# Editing a two-helix minibinder against a PepSY domain-containing protein

The surface covered by the binder combined a stretch of helix, a short run of strand and nearby loops, and offered hydrophobic, polar and acidic side chains. It belonged to a PepSY domain-containing protein from Acidobacteriota. The binder was a 68-residue miniprotein with two helices.

Target sequence: MTMRLSTLALSSAIALAAHAASNVVPTPTRSACRATLSQADARLLAAATPNARAFQQNLHASLSTAIERSNATNVAVRVQATTPDHGKQEVGVYTVNLRSGRVTDDDQEPADDRETGAVRQRLIAKHCH

Starting binder: SPEEFLRYLIDRAQKLIRKITEVIQELQDAIDDDDDDEIEKKRRRLRRLIKKLKQVIYVYIIYAKEHQ

This is the structural model for those sequences.
Amino acid sequence: MTMRLSTLALSSAIALAAHAASNVVPTPTRSACRATLSQADARLLAAATPNARAFQQNLHASLSTAIERSNATNVAVRVQATTPDHGKQEVGVYTVNLRSGRVTDDDQEPADDRETGAVRQRLIAKHCH
Amino acid sequence: SPEEFLRYLIDRAQKLIRKITEVIQELQDAIDDDDDDEIEKKRRRLRRLIKKLKQVIYVYIIYAKEHQ
Repeated sequence: MTMRLSTLALSSAIALAAHAASNVVPTPTRSACRATLSQADARLLAAATPNARAFQQNLHASLSTAIERSNATNVAVRVQATTPDHGKQEVGVYTVNLRSGRVTDDDQEPADDRETGAVRQRLIAKHCH
Repeated sequence: SPEEFLRYLIDRAQKLIRKITEVIQELQDAIDDDDDDEIEKKRRRLRRLIKKLKQVIYVYIIYAKEHQ
């Protein structure tokens, strides 16, 4: 059962409501969706970084995530990899911007790639029904 | 493939070595300028980069041994 009010409760509901009430102005594209990602989304994005994927794919590691710091805008996520034979290794600490979904490492360098970006778009889409 | 992952680790180590070299120069510049705040910032950054490099080398050794 889909509630029409749930789409109006989104942070970008004003733009959607204006479109629904007016046929004169085209609705902005997906870039106008202003959903804020959750801490759970941030954990998924950090685990989808190229370094994290390399551990998972090549060391057969099980990834784990923990929130180290958070505020309304940014979440710092510690990613660890547990390997069958070599114990727990730290992959890195990644800061995720909850508005953009961009990911940086602890040296302030971009830490996302195209595959991380695909995860980001799927997470954004889930919030912008 | 093993070759792709070893190359990834080598490339990552090379980037870290370049960054460490740059930070060492920036640290020397901060020392020459007597900028205590910048000195501490560069020292912290240098320690982080060295820790990352040690981890990359460790993972390289483990993975290379397993895929000789």

Every structure and binding effect described here is a computational prediction, and none was measured.

In the starting model, the binder's Phe5, Tyr8, Val59 and Tyr63 lay against the target helix that runs from Pro50 to Leu59. The binder's Tyr58, Ile62 and Glu66 met the target's His86 and Gln89, while its Lys19, Arg45 and Lys52 formed salt bridges with the target's Asp106 and Asp107. Each variant carried one edit to the binder and was compared with the working design, meaning the best design up to that point.

## 1. p.Phe5Ala

For this binder, p.Phe5Ala was predicted to hinder binding severely. In the first helix, Phe5 had rested against the target's Ala54, Asn58 and Leu59. With alanine there, the binder could not be placed reliably on the target. A methyl group covers far less surface than a phenyl ring, so the edit probably removed a hydrophobic anchor. The starting sequence remained the working design.

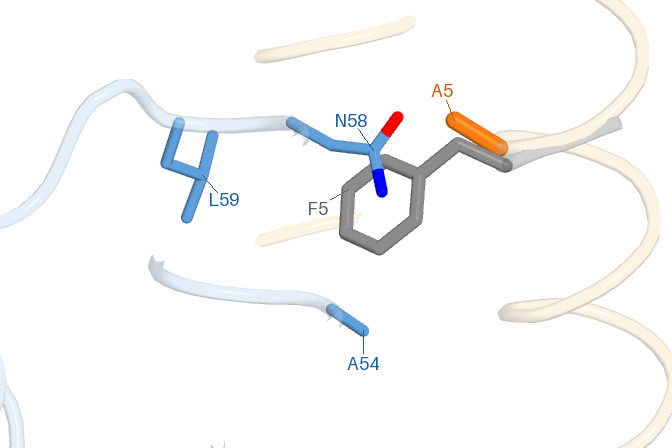
The p.Phe5Ala variant is laid onto the earlier pose near target Ala54, Asn58 and Leu59, with the old side chain gray, the new one orange and target residues blue. These views use one predicted model apiece and draw its polar contacts as dashes; some don't hold up in repeat predictions, and the text doesn't count them.

## 2. p.Tyr63Leu

With p.Tyr63Leu in place, the target was predicted to be engaged less well than by the working design. Tyr63, in the second helix, had lain against the target's Asn58 and Leu59, which leucine only grazed. The binder's Tyr8 also lost its packing against target Ala54. Leucine is hydrophobic, but it seemed to lack the reach and flat face of an aromatic ring. The edit was dropped.

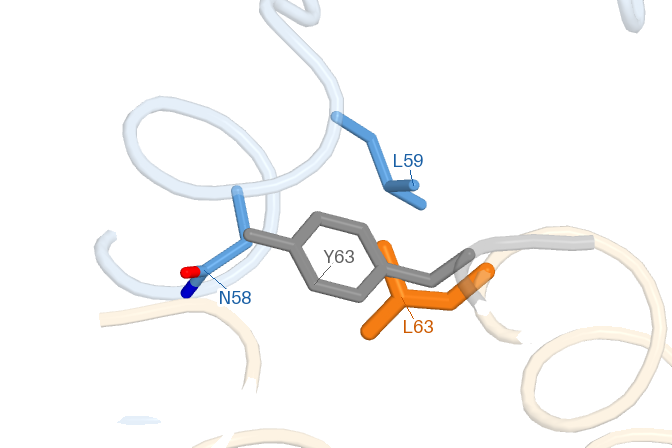
The p.Tyr63Leu edit is shown beside target Asn58 and Leu59.

## 3. p.Arg48Met

Following p.Arg48Met, the binder was expected to bind more weakly. Arg48, in the second helix, had only brushed the target's Asp106 and Asp107. Methionine settled against Asp106, and the binder moved on the target. Closer contact apparently did not make up for losing a positive charge, which can attract an acidic loop even from a distance. Arginine stayed.

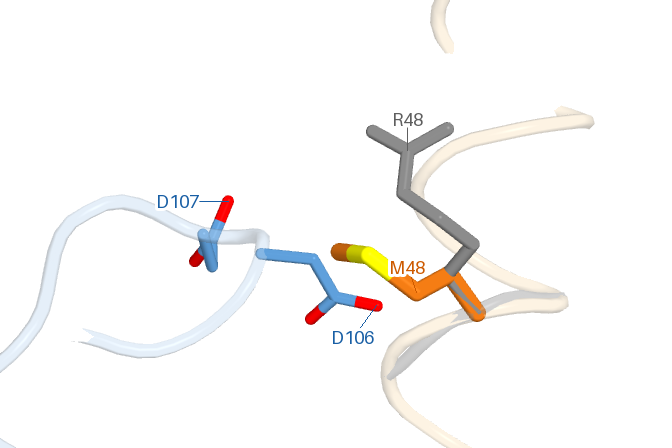
The p.Arg48Met edit is shown near target Asp106 and Asp107, with the old binder laid onto the new pose.

## 4. p.Arg48Ala

The p.Arg48Ala edit was predicted to hinder binding. Where arginine had skimmed the acidic loop, alanine made no lasting contact. New hydrogen bonds joined binder Tyr58 to target His86 and binder Tyr63 to target Asn58, but they did not rescue the variant, which was discarded. As with methionine, the missing charge was a plausible cause.

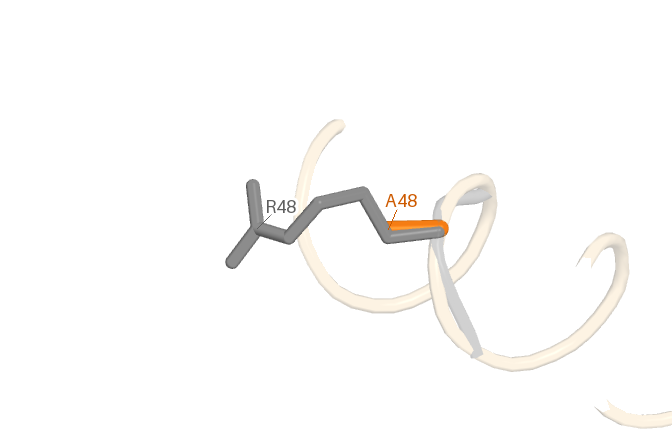
The p.Arg48Ala edit is shown with the old binder laid onto the new pose and no target residue close enough to draw.

## 5. p.Gln55Leu

With p.Gln55Leu in place, modelled engagement of the target was poorer than for the working design. The binder's Gln55, in the second helix, had lightly touched the target's Phe55, Gln89 and Glu90. Leucine kept only faint contact with Gln89 and Glu90. These polar neighbours may have suited an amide better than a hydrocarbon, although such light contacts explained little. Glutamine was retained.

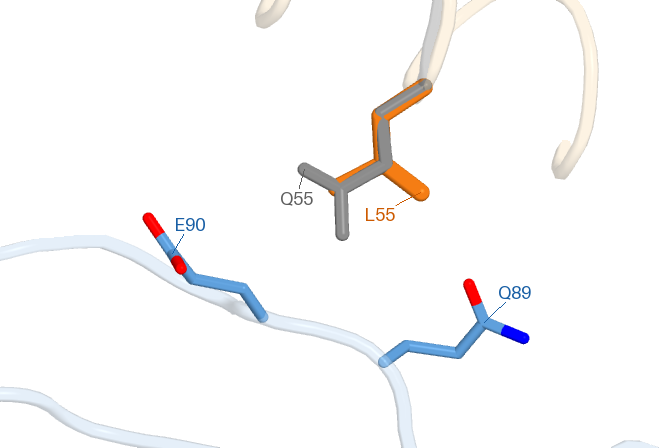
The p.Gln55Leu edit is shown beside target Gln89 and Glu90, with the old binder laid onto the new pose.

## 6. p.Arg48Phe

Following p.Arg48Phe, predicted binding was far weaker. Arginine had sat at the edge of the target's Asp106 and Asp107, whereas phenylalanine left the complex without a dependable arrangement. All three uncharged replacements had now done worse, which suggested that the charge mattered. A rigid, bulky ring may have been especially hard to accommodate beside the carboxylates. The edit was rejected.

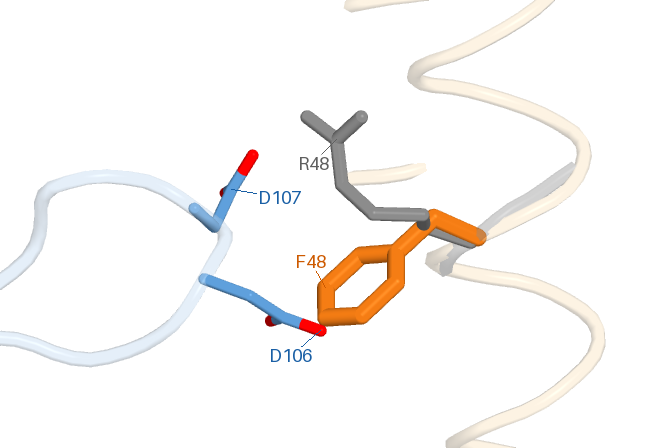
The p.Arg48Phe variant is laid onto the earlier pose near target Asp106 and Asp107.

## 7. p.Ile62Ala

For this binder, p.Ile62Ala was computed to hinder binding. Ile62, in the second helix, had leaned against the target's His86. Alanine still did so, and the binder's Tyr58 gained both packing and a hydrogen bond with that histidine. The contacts alone did not explain the loss, though alanine presumably covered the ring less fully than isoleucine. The working design was unchanged.

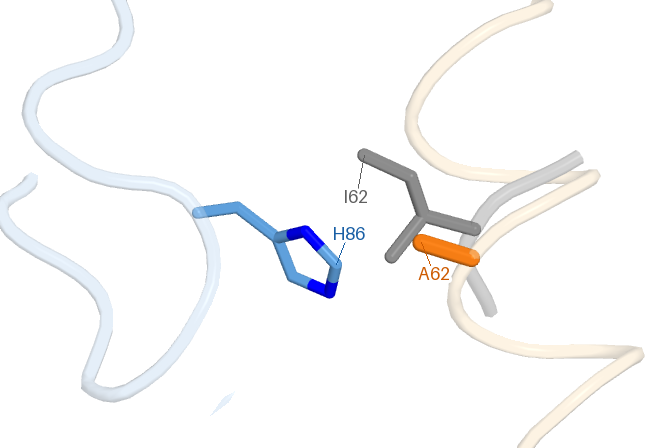
The p.Ile62Ala edit is shown beside target His86.

## 8. p.Arg45Asn

With p.Arg45Asn in place, the target was predicted to be engaged far less well. Arg45, in the second helix, had formed a salt bridge with the target's Asp107, and the asparagine variant gave no trustworthy bound structure. Short and neutral, asparagine could supply neither the reach nor the charge of arginine, which probably accounted for the large effect. It was not kept.

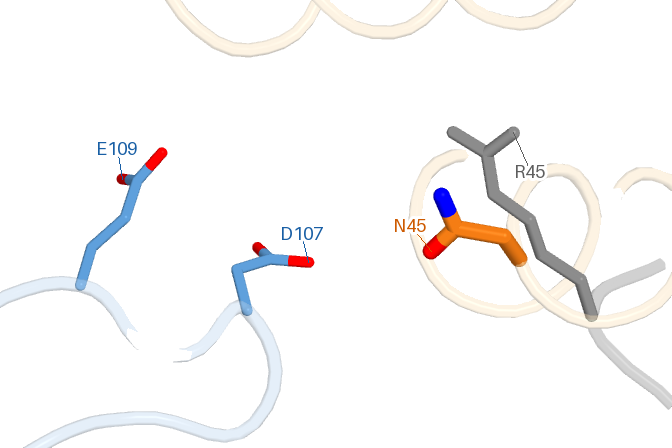
The p.Arg45Asn edit is shown near target Asp107 and Glu109.

## 9. p.Arg45Gln

Following p.Arg45Gln, the binder was expected to hold the target more weakly. The salt bridge to target Asp107 gave way to a glancing contact. The binder's Lys19 also lost its bridge to Asp107, while its Lys52 gained one. Glutamine's extra length may explain why it cost less than asparagine, but neither amide appeared able to replace the charge. Arg45 remained.

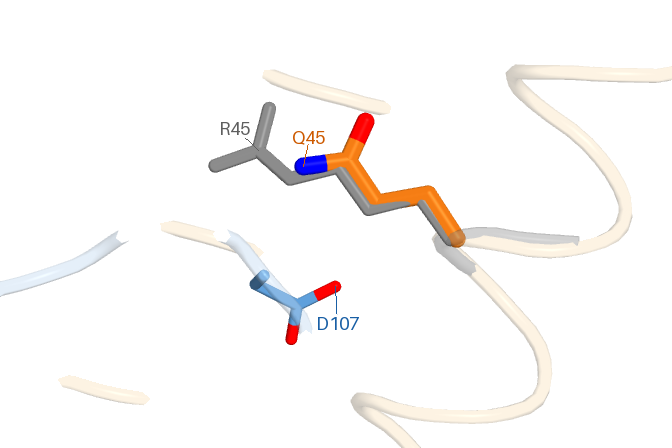
The p.Arg45Gln edit is shown beside target Asp107, with the old binder laid onto the new pose.

## 10. p.Arg12Trp

For this binder, p.Arg12Trp was predicted to help binding. Arg12, in the first helix, had scarcely reached the target's Asn51, whereas tryptophan lay against both Asn51 and Phe55. The binder's Lys52 also exchanged its salt bridge with target Asp106 for hydrogen bonds to the backbone of target Glu90 and Val91. The broad indole ring probably buried surface that arginine had left exposed. This variant became the working design.

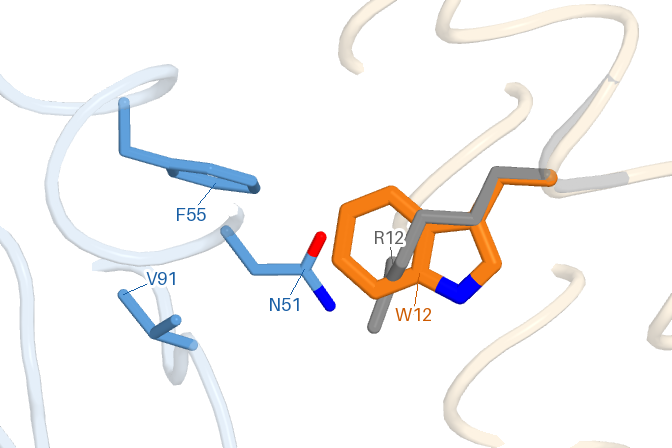
The p.Arg12Trp edit is shown among target Asn51, Phe55 and Val91, with the old binder laid onto the new pose.

## 11. p.Arg7Gln

With p.Arg7Gln in place, the target was predicted to be engaged about as well as by the working design. Neither side chain at this first-helix position made persistent contact with the target. Unlike the arginines facing the acidic loop, this one seemed able to give up its charge at little cost. The edit offered no gain and was not carried forward.

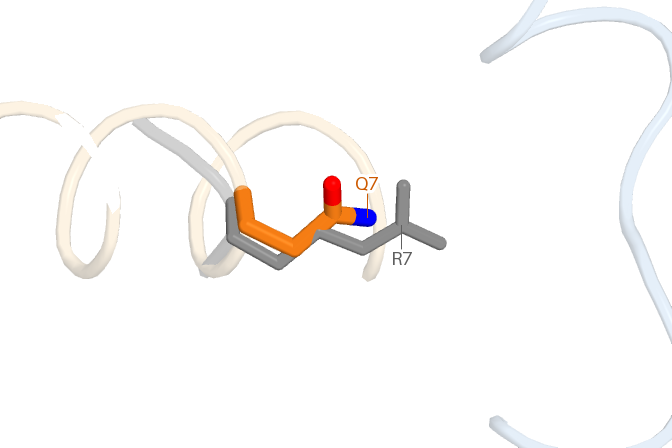
The p.Arg7Gln edit is shown with the old binder laid onto the new pose and no target residue within drawing range.

## 12. p.Tyr63Phe

Following p.Tyr63Phe, the binder was predicted to bind more strongly. In the working design Tyr63 lay against the target's Asn58, and phenylalanine did the same, so the contacts did not explain the gain. Together with the earlier leucine variant, the result suggested that the ring was useful and the hydroxyl dispensable, perhaps because a partly buried hydroxyl is costly to strip of water. Phe63 joined Trp12 in the working design.

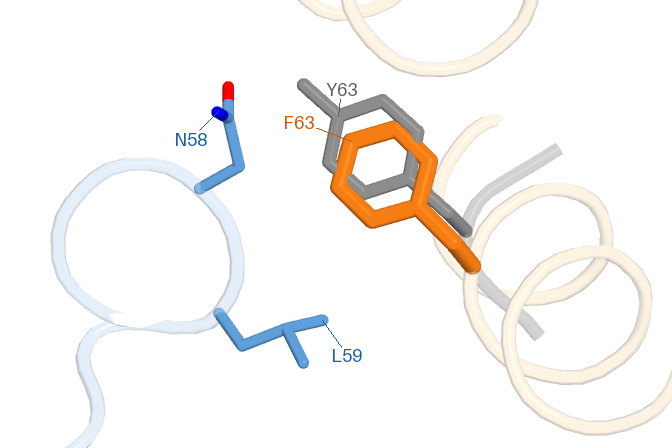
The p.Tyr63Phe edit is shown beside target Asn58 and Leu59.

## 13. p.Glu66Asp

The p.Glu66Asp edit helped binding in the prediction. Glu66, near the end of the second helix, had formed a hydrogen bond with the target's His86 but also sat close to its negatively charged Asp85. Aspartate, shorter by one methylene group, kept the hydrogen bond without that close approach. Reduced charge repulsion was the likely benefit. Asp66 was carried forward with Trp12 and Phe63.

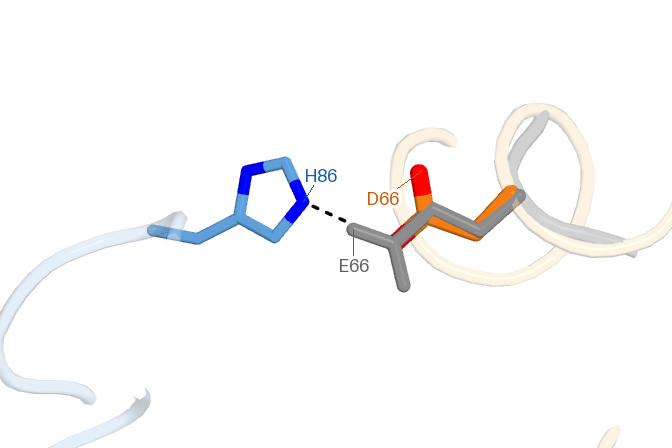
The p.Glu66Asp edit is shown beside target His86, with the old binder laid onto the new pose.

## 14. p.Ile62Leu

With p.Ile62Leu in place, computed engagement fell below that of the working design. Leucine still met the target's His86, but the binder repositioned. Its Ser1 gained a backbone hydrogen bond to target Asn58, and its Tyr8 bonded to the backbone of target Pro50 and Asn51. Meanwhile, binder Trp12, Lys19 and Tyr58 lost their packing against target Phe55, Asp107 and Gln89, respectively. Since both alanine and leucine had fared worse, isoleucine's particular shape seemed to matter, and it stayed.

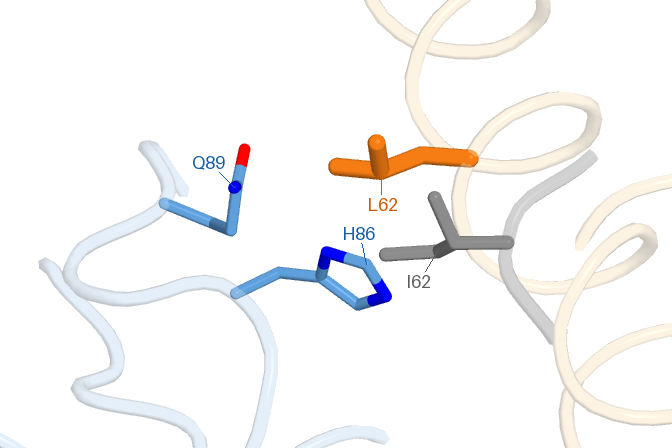
The p.Ile62Leu edit is shown near target His86 and Gln89.

## 15. p.Glu4Asp

Following p.Glu4Asp, the binder was expected to bind about as strongly as before. Neither glutamate nor aspartate at this first-helix position held a steady contact with the target. The shortening that had helped at position 66 apparently had no repulsion to relieve here. The working design kept Glu4.

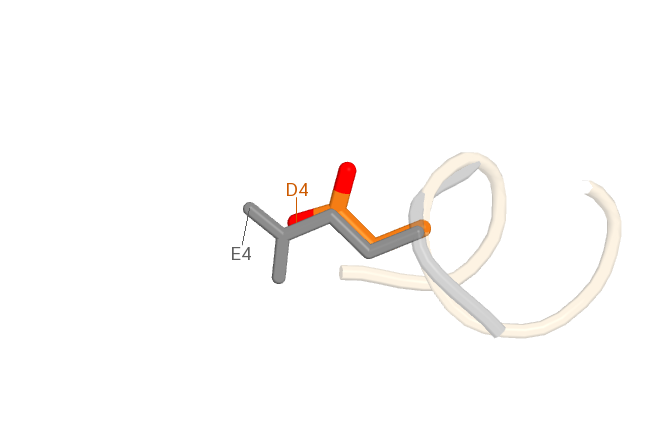
The p.Glu4Asp edit is shown with no target residue near enough to draw.

## 16. p.Gln55Arg

For this binder, p.Gln55Arg was predicted to hinder binding. Glutamine had only skimmed the target's Glu90, while arginine pressed against it and the binder shifted. Binder Ser1 and Tyr8 gained the same hydrogen bonds as in the preceding leucine variant at position 62, but Lys19 lost its salt bridge to target Asp107 and its packing against Asp107 and Glu109. A closer local contact seemingly came at the expense of the wider fit. Glutamine had now outperformed both leucine and arginine, and was kept.

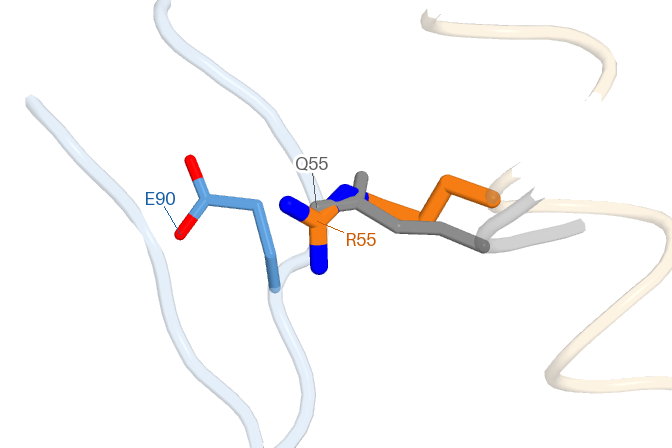
The p.Gln55Arg edit is shown beside target Glu90.

## 17. p.Tyr8Phe

With p.Tyr8Phe in place, modelled engagement roughly matched that of the working design. Tyr8, in the first helix, had formed a hydrogen bond with the target's Asn51 and rested against Ala54. Phenylalanine gave up the bond but lay against both residues, and the binder's Arg48 lost a hydrogen bond to the backbone of target Asp106. The ring appeared sufficient here, but the edit brought no advantage and was left out.

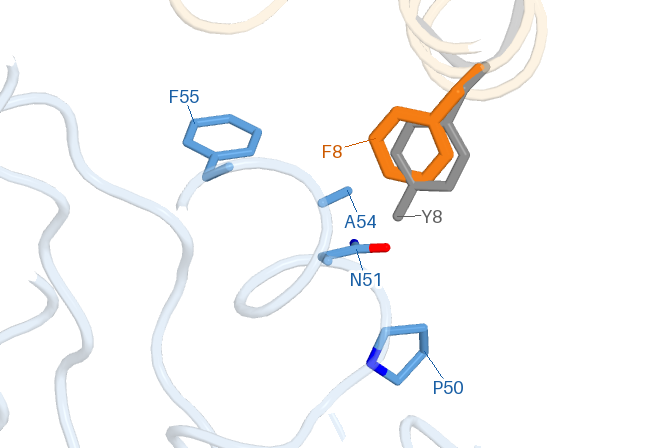
The p.Tyr8Phe edit is shown near target Pro50, Asn51, Ala54 and Phe55.

## 18. p.Asp32Asn

Following p.Asp32Asn, predicted binding was about as strong as before. Position 32, in the first helix, had no stable contact with the target as either aspartate or asparagine. Removing a negative charge outside the interface seemed to matter little, and the edit was not adopted.

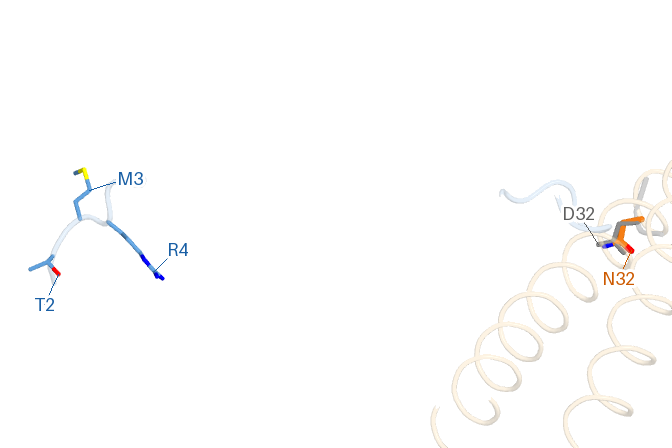
The p.Asp32Asn edit is shown with target Thr2, Met3 and Arg4.

## The final design and what the target favors

The best design overall was p.Arg12Trp + p.Tyr63Phe + p.Glu66Asp. It was predicted to bind far better than the starting binder, and its interface was modelled with confidence.

Final binder: SPEEFLRYLIDWAQKLIRKITEVIQELQDAIDDDDDDEIEKKRRRLRRLIKKLKQVIYVYIIFAKDHQ

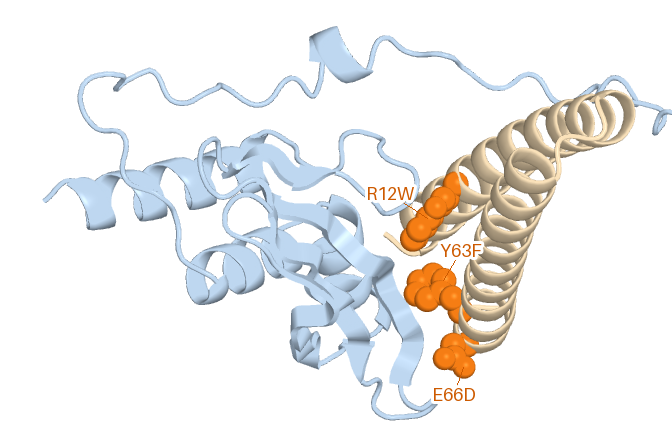
The whole final complex is shown with the target pale blue, the binder pale orange and the side chains that differ from the start as orange spheres.

Against the target helix, from Asn51 to Leu59, the predictions favored aromatic side chains: Phe5, Trp12 and Phe63 on the binder, with either tyrosine or phenylalanine at position 8. The binder's Val59 and Tyr58 extended this packing toward target Gln89, although neither was varied.

Facing the target's acidic loop of Asp106, Asp107 and Glu109, they favored long, positive side chains. The binder's Arg45 bridged to Asp107, and its Arg48 bonded to the backbone of Asp106. Binder Lys19 and Lys52, both untested, respectively formed salt bridges with that loop and reached the backbone of target Val91.

Around the target's His86 and the neighbouring strand, fit appeared to count most. The predictions favored isoleucine at binder position 62, glutamine at 55, and at 66 a short aspartate that reached His86 while staying clear of Asp85.

They argued against replacing the rings at binder positions 5 and 63 with smaller aliphatic groups, neutralizing Arg45 or Arg48, and accepting a new local contact that displaced others. The edits at positions 4, 7 and 32, outside the interface, offered no predicted gain.